A nanobody on the surface of the ribonuclease VapC

The binder covers a largely helical patch of the bacterial ribonuclease VapC, where exposed hydrophobic side chains lie among charged ones. Every structure here is computed rather than measured, and every change in binding reflects how a prediction model rates that variant's interface.

Target sequence: MILVDTSVWIDHFRHSEPLLAEALVRQEVVMHPMVIGELATGNLRDRAQTLSDLRSLPPASEASFGEGLHFLESRKLHGKGLGWIDIQLLASAVLGSFRLWSSDKRLRDAAKALDVAFEPKRTS

Starting nanobody: QVQLQESGGGLVQAGGSLRLSCAASGNDLKSYYVGWYRQAPGKEREFVAGILDDSTDYADSVKGRFTISRDNAKNTVYLQMNSLKPEDTAVYYCAAIEPYSVPAYWGQGTQVTVSS

Predicted starting complex, target first:
Amino acid sequence: MILVDTSVWIDHFRHSEPLLAEALVRQEVVMHPMVIGELATGNLRDRAQTLSDLRSLPPASEASFGEGLHFLESRKLHGKGLGWIDIQLLASAVLGSFRLWSSDKRLRDAAKALDVAFEPKRTS
Amino acid sequence: QVQLQESGGGLVQAGGSLRLSCAASGNDLKSYYVGWYRQAPGKEREFVAGILDDSTDYADSVKGRFTISRDNAKNTVYLQMNSLKPEDTAVYYCAAIEPYSVPAYWGQGTQVTVSS
Repeated sequence: MILVDTSVWIDHFRHSEPLLAEALVRQEVVMHPMVIGELATGNLRDRAQTLSDLRSLPPASEASFGEGLHFLESRKLHGKGLGWIDIQLLASAVLGSFRLWSSDKRLRDAAKALDVAFEPKRTS
Repeated sequence: QVQLQESGGGLVQAGGSLRLSCAASGNDLKSYYVGWYRQAPGKEREFVAGILDDSTDYADSVKGRFTISRDNAKNTVYLQMNSLKPEDTAVYYCAAIEPYSVPAYWGQGTQVTVSS
């Protein structure tokens, strides 16, 4: 199962991401409420329908606030340019055994260090 | 949206060939991502092949034996299956998603049975 970050969703809505389209068809994508929240702050085409479709995706495992803080501290994720939503997504990926997909370098590097990074395999 | 109907399944001996068709109605598949999936009894559904524009992708287990193709004039996507093996026995589904979009559409499936 693949947890998809806001950066990849934005790319998909702007330019179409074939690997995300494939993962959606394969039913391999989980959705985190923080990602929906970030997308909802932007301009969405067919907003009500798009939000409804995003909410219909399988839910990702969620860390509580306290679990997120503990995760941040125990994994020493502070001071790396990661935001709170990034911490929540990393925690979700560890908690649910998901692979985290992001085009943000700092989040990808953190996901690699935690062995939860999704590495797209597209060769063409 | 779009409604998908698979056809071309059947019984075939090992080493034989079949061509599956995925015909669409309700909308044009020209710009859609289209994939073939299969599910054997008691197993999870697995990816077989996909096509978007001119780009194709295949599962390792079928690479070199199966070919996905598109005929936009007929609004149909094909799966040419050569050198069939008993392990290819499954219900084959086509699925499609519009670029920039979230929801996917699925056909009802067609049975492929490969006898040894």

Numbering runs sequentially along each chain, not by an antibody scheme. In the binder's CDR3, V102 rests among the target's W9, F13, D53, L54 and L57, with P103 against D53. The target's V25 is surrounded by the binder's Y33, Y37, I97, A104 and W106. Each step mutates the reference, the best design so far, and is compared with it. Mutations are always in the binder.

Step 1. What is the binding outcome of S101Y, in CDR3?

Prediction: A reduction. S101 forms a backbone hydrogen bond with the target's H12, and with tyrosine there the model cannot place the binder reliably. The rigid ring may fit poorly here. The starting design remains the reference.

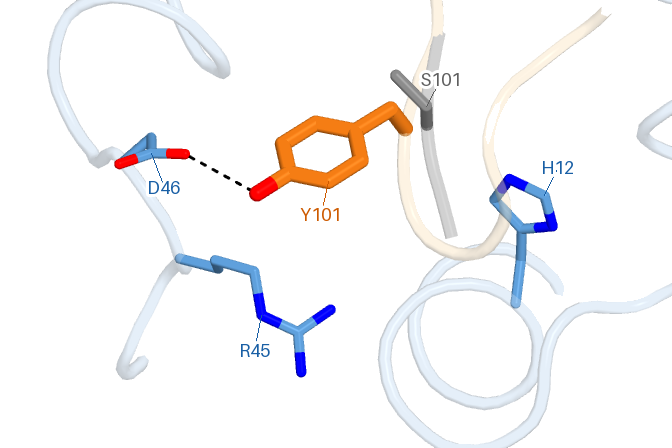
S101Y near the target's H12, R45 and D46, with the old side chain gray, the new one orange and target residues blue. Dashes in these pictures mark polar contacts in a single prediction; some don't hold up in repeat predictions, and the text doesn't count them.

Step 2. Do D57N in CDR2 and Y100R in CDR3 cost us anything in binding?

Prediction: No, they gain binding. D57 lies close to the target's E22, also negative, while neutral N57 makes no lasting contact. Y100 lies along the target's R14, H15 and S16, and R100 meets F13 and S16. Relief of charge repulsion is a plausible cause, but either mutation could be responsible. Both enter the reference.

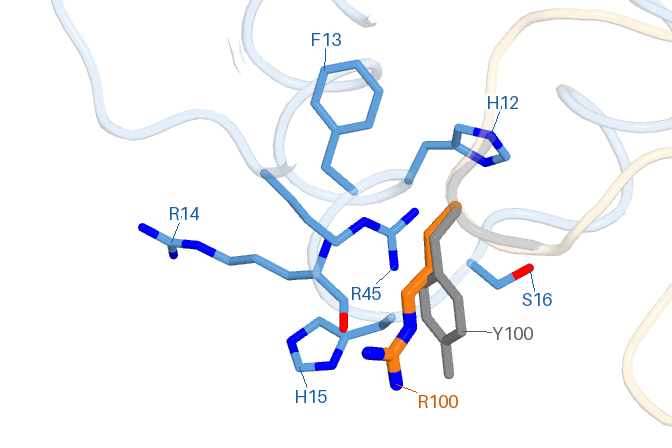
Y100R beside the target's F13, R14, H15 and S16.

Step 3. Could you tell me whether A95M, I97D, S101Q and A104V, all in CDR3, improve affinity?

Prediction: No, affinity drops sharply, and no dependable pose emerges. In the reference, A95, I97 and A104 all border the target's V25, and S101 bonds to H12. Larger side chains and a new charge may disrupt this hydrophobic contact, though no single mutation can be blamed. None is kept.

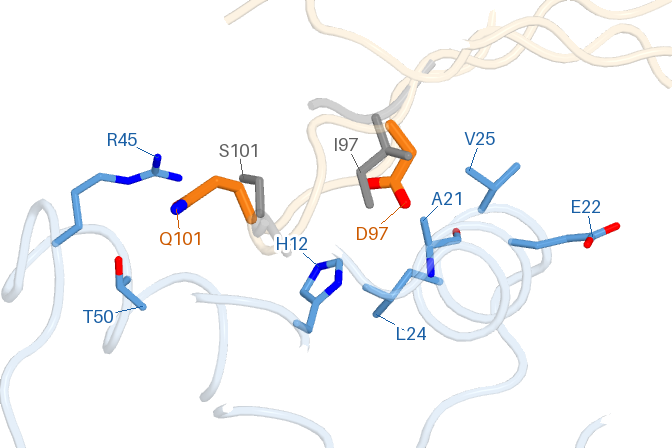
I97D and S101Q laid onto the earlier pose, near the target's H12, A21, L24 and V25.

Step 4. Does the variant with I97L and S101G bind more tightly than the reference?

Prediction: No, far less tightly, and its placement is uncertain. Leucine changes the branching of the side chain that covers the target's A21, L24 and V25. Glycine can still make a backbone bond to H12 but may loosen the loop. Either could matter, and both are dropped.

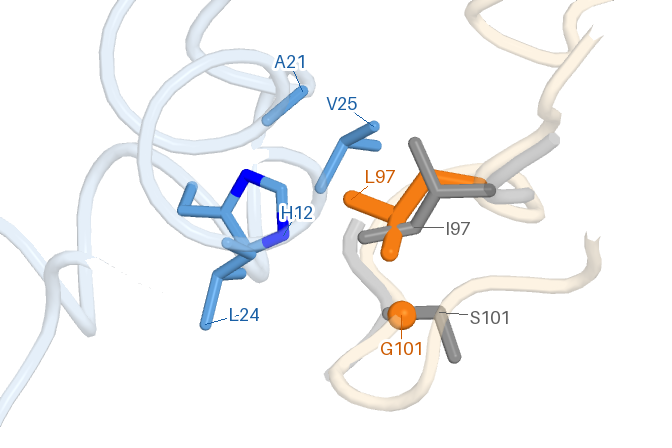
I97L and S101G with the target's H12, A21, L24 and V25.

Step 5. What does R100P do to binding?

Prediction: A large reduction, with no settled binding mode. R100 rests on the target's F13 and S16. Proline gives up that reach, restricts the backbone and lacks an amide hydrogen, so it probably distorts the loop. R100 stays.

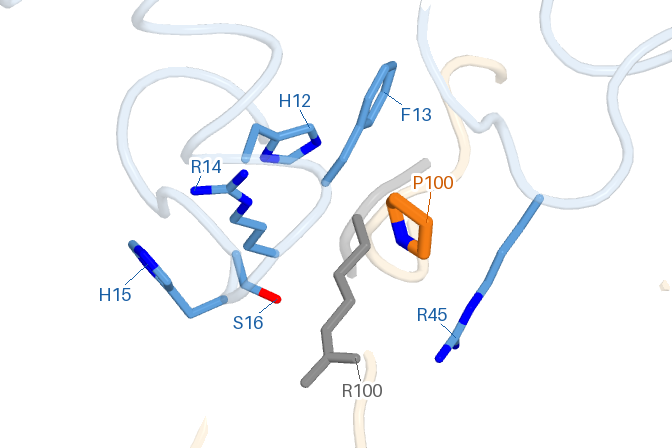
R100P next to the target's F13, R14, H15 and S16.

Step 6. Does I97Q cost us anything in binding?

Prediction: No, it gains a great deal. Glutamine keeps isoleucine's contacts with the target's A21, L24 and V25 and adds a hydrogen bond to H12. The binder's Y33 also gains contact with A21, and its L52 with S16 and P18. A nonpolar stem with a polar tip seems to suit a hydrophobic patch edged by histidine. Q97 joins the reference.

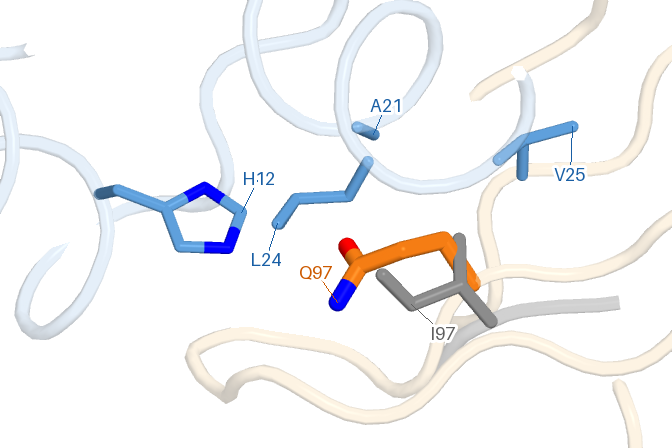
I97Q among the target's H12, A21, L24 and V25.

Step 7. Can you say whether N57F, P99S, R100I and A104K improve affinity?

Prediction: No, affinity falls steeply, and the model finds no convincing complex. In the reference, N57 now touches the target's R122, P99 grazes S16, and R100 runs along F13 to S16 with a backbone hydrogen bond to S16. Shortening that side chain could hurt, as could putting lysine where A104 meets V25. The set is discarded.

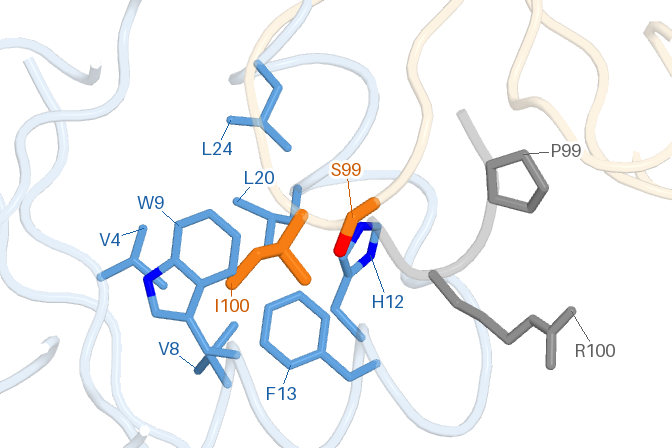
R100I and P99S laid onto the earlier pose, near the target's W9, H12, F13 and L24.

Step 8. Does the variant with P99Q, R100V, V102Y and A104W bind more tightly than the reference?

Prediction: No, much less tightly, with no trustworthy pose. Large rings replace V102, nestled by the target's W9, F13 and L54, and A104, against V25. Crowding is a reasonable guess, though the loop also loses P99 and R100 beside S16. The reference is unchanged.

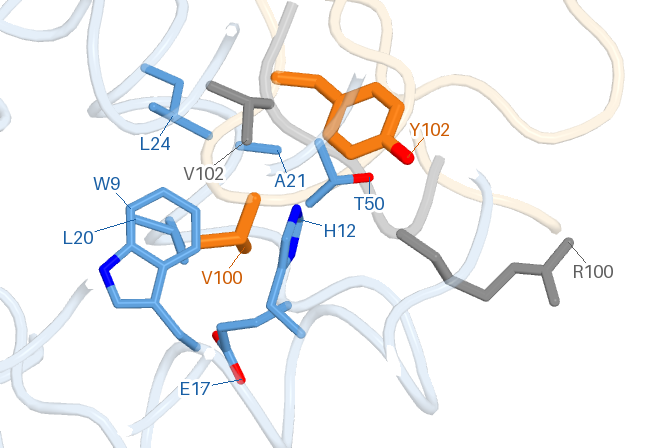
R100V and V102Y laid onto the earlier pose, near the target's W9, H12, L24 and T50.

Step 9. What is the binding outcome of S31N and Y33W in CDR1, together with P99S and S101R?

Prediction: An improvement. W33 keeps tyrosine's contacts with the target's A21, E22 and V25 and extends to P18. R101 retains the backbone bond to H12 and adds salt bridges to the target's D46 and D53. Position 31 stays clear of the target, position 99 still only brushes S16, and Q97 loses its hydrogen bond to H12. The broader ring and the charge pairing are likely contributors, but this step cannot separate them. All four mutations are carried forward.

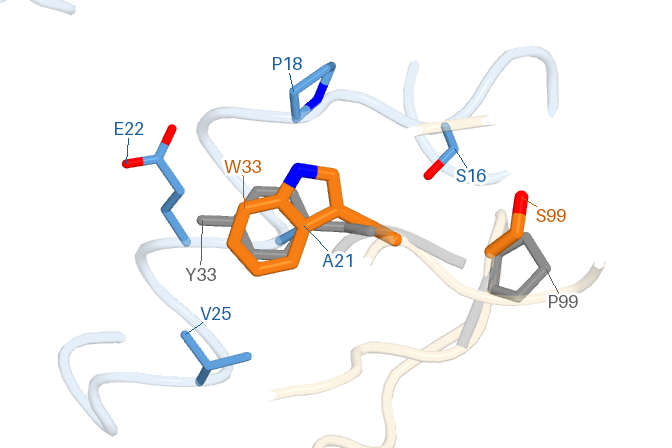
Y33W and P99S with the target's S16, P18, A21, E22 and V25.

Step 10. Does N57T cost us anything in binding?

Prediction: No cost; binding holds about level. N57 lies against the target's R122, which threonine scarcely reaches, so that contact appears to matter little. With nothing gained, N57 stays.

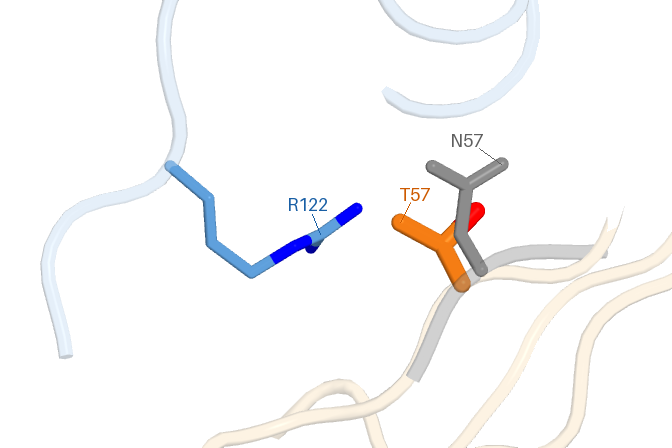
N57T beside the target's R122.

Step 11. Could you tell me whether R101K improves affinity?

Prediction: No, affinity is about steady. Lysine keeps the backbone bond to the target's H12 and the salt bridge to D46, but not the one to D53. A long, positive side chain reaching D46 seems sufficient. The reference keeps R101.

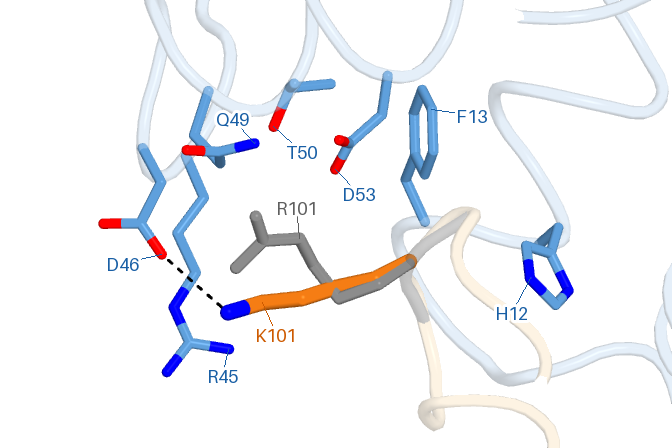
R101K near the target's H12, D46 and D53.

Step 12. Does the variant with L52S in CDR2, plus E98Q, S99T and R100D, bind more tightly than the reference?

Prediction: No, far less tightly. S52 gives up leucine's packing against the target's S16 and P18. D100 still touches F13 and hydrogen-bonds to S16, but loses arginine's contact with R14 and its bond to the F13 backbone. Other changes look harmless or helpful: D100 forms a salt bridge with the target's R45, a like charge for R100, T99 settles against S16, Q98 still skims H12, and R101 gains a bond to T50. The lost contacts may outweigh these, so an added salt bridge is no guarantee. Nothing is kept.

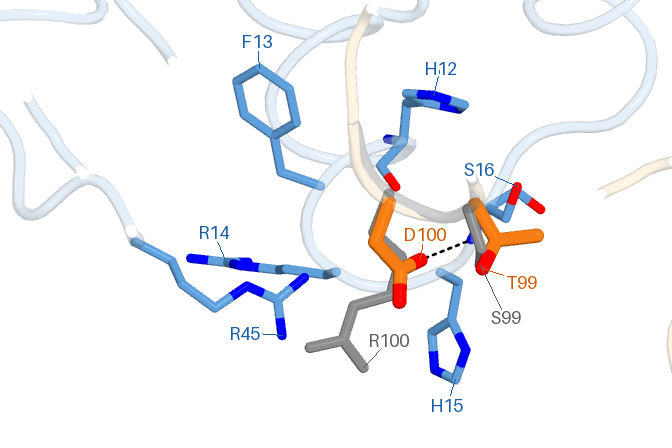
R100D and S99T near the target's F13, R14, S16 and R45.

Step 13. What is the binding outcome of R100K?

Prediction: No meaningful shift. Lysine still lies on the target's F13 and R14 and keeps the backbone bond to S16. The hydrogen bond to the F13 backbone disappears, as does V102's contact with F13, so neither appears essential. R100 remains.

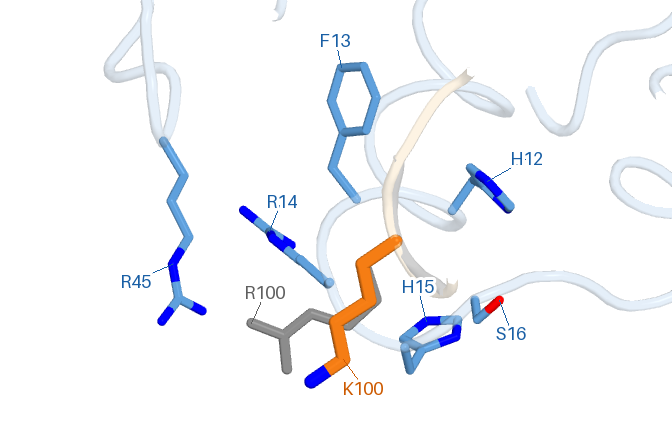
R100K alongside the target's F13, R14 and S16.

Step 14. Does R100Y, which restores the starting residue, cost us anything in binding?

Prediction: Yes, much binding is lost. Tyrosine touches the target's F13 and T50, leaving R14 and S16 and forfeiting arginine's hydrogen bonds. The starting design held tyrosine along R14 to S16, so the ring may fit the remodelled loop less well than a flexible, basic side chain does. R100 is retained.

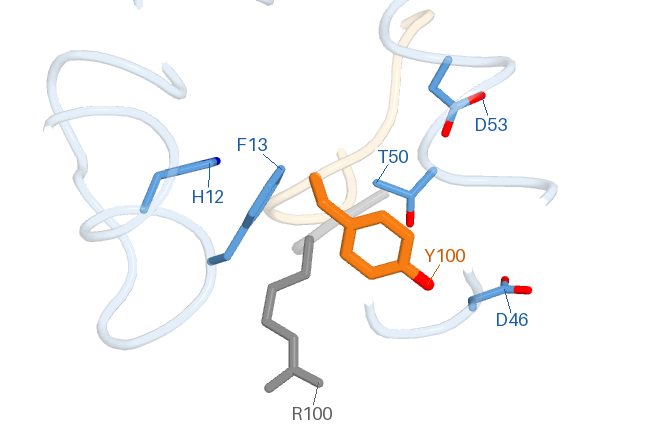
R100Y with the old binder laid onto the new pose, near the target's F13, D46, T50 and D53.

Step 15. Can you say whether R101T improves affinity?

Prediction: No, affinity drops heavily, and the pose becomes uncertain. Threonine cannot make arginine's salt bridges to the target's D46 and D53. Yet serine managed without them earlier, so branching next to the backbone that bonds to H12 may also be at fault. R101 stays.

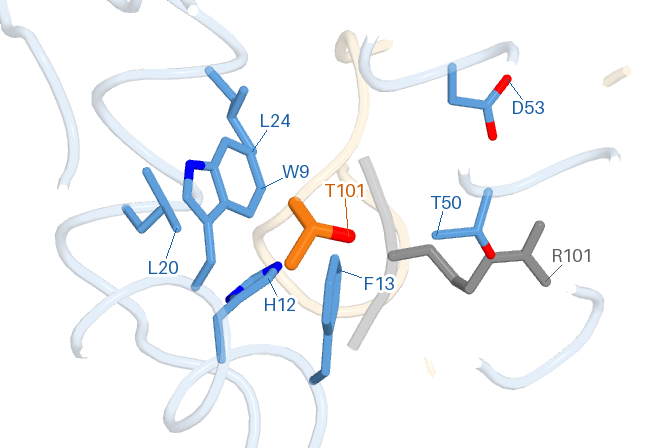
R101T laid onto the earlier pose, near the target's H12, F13, T50 and D53.

Step 16. Does the variant with A96S, S99A, V102P and P103V bind more tightly than the reference?

Prediction: No, far less tightly, and the model cannot dock it with confidence. A96 and S99 only graze the target's V25 and S16, whereas V102 fills the hydrophobic site around W9 and P103 meets D53. Moving the proline may reshape this part of the loop, although that effect is not isolated. All are dropped.

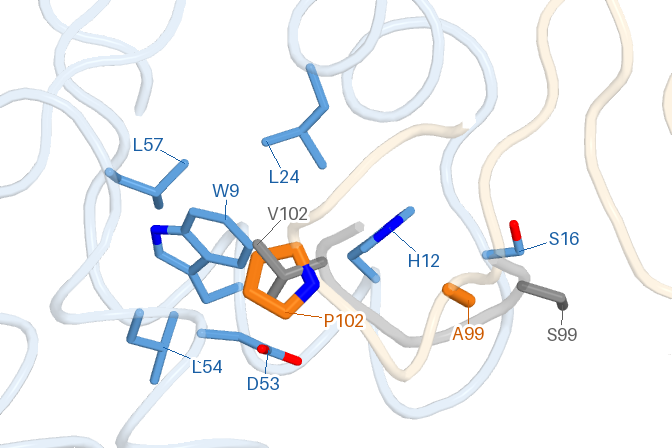
V102P and S99A with the target's W9, S16, D53, L54 and L57.

Step 17. How does binding respond to W33V, R100Y, V102K and A104L?

Prediction: A large reduction, with no reliable placement. R100Y is already damaging alone. In addition, V33 is probably too small to span the target's P18 to V25, K102 brings charge to a mostly hydrophobic site, and L104 adds bulk by V25. Their separate effects are unknown, and the reference stands.

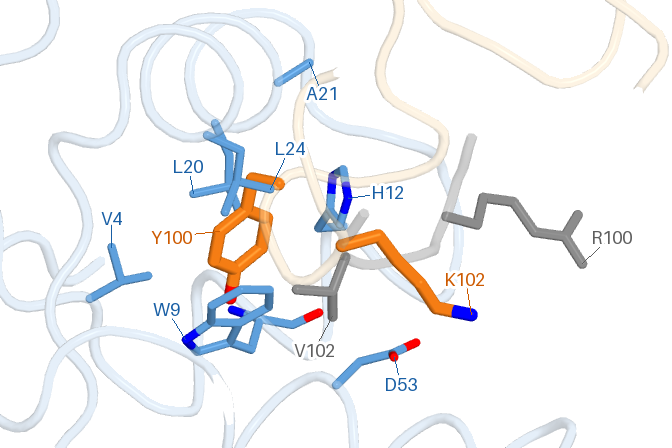
R100Y and V102K laid onto the earlier pose, near the target's W9, H12, L24 and D53.

Step 18. Do A95Y, S99P, R100N and V102L cost us anything in binding?

Prediction: Yes, a great deal, and no clear pose remains. Tyrosine may crowd the target's V25, which A95 now rests against, and leucine may overfill V102's site. Asparagine lacks R100's reach along F13 and R14. Proline at 99 was tolerated earlier, making it a weaker suspect. None is adopted.

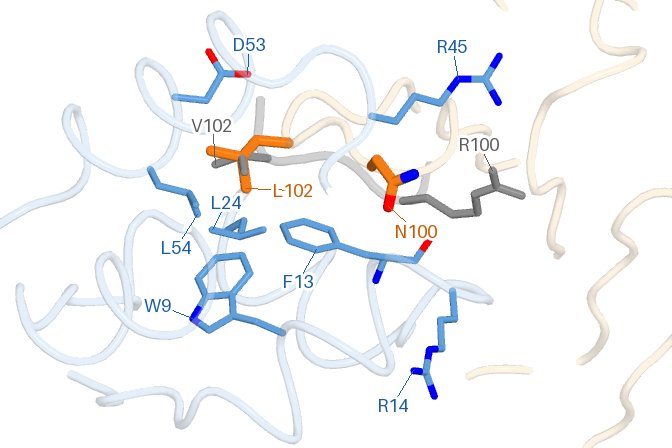
R100N and V102L among the target's W9, F13, R14, D53 and L54.

The best design overall comes from step 9 and carries S31N, Y33W, D57N, I97Q, P99S, Y100R and S101R. Its interface is modelled with confidence, and it is predicted to bind far better than the starting nanobody.

Final sequence: QVQLQESGGGLVQAGGSLRLSCAASGNDLKNYWVGWYRQAPGKEREFVAGILDDSTNYADSVKGRFTISRDNAKNTVYLQMNSLKPEDTAVYYCAAQESRRVPAYWGQGTQVTVSS

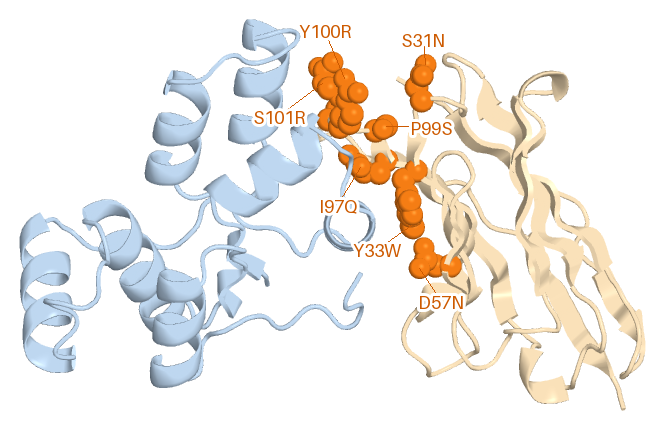
The final complex, with the target pale blue, the binder pale orange and side chains that differ from the start as orange spheres.

Against this target, the predictions favor close packing around V25 and W9, bordered by long polar side chains from CDR3. Glutamine at binder position 97, covering the target's A21, L24 and V25, gives the clearest single gain, though its bond to H12 does not persist. Arginine or lysine suits position 100, along the target's F13 to S16, and position 101, where positive charge meets D46. The best design also has a broad aromatic ring at 33 and leucine at 52 over the target's P18, a neutral polar residue at 57, and its framework residues Y37 and W106 against V25.

The predictions argue against proline or tyrosine at 100 and tyrosine or threonine at 101. They also favor keeping the binder's compact A95, V102, P103 and A104, with less certainty: every variant that alters them fares far worse, but each carries other mutations too.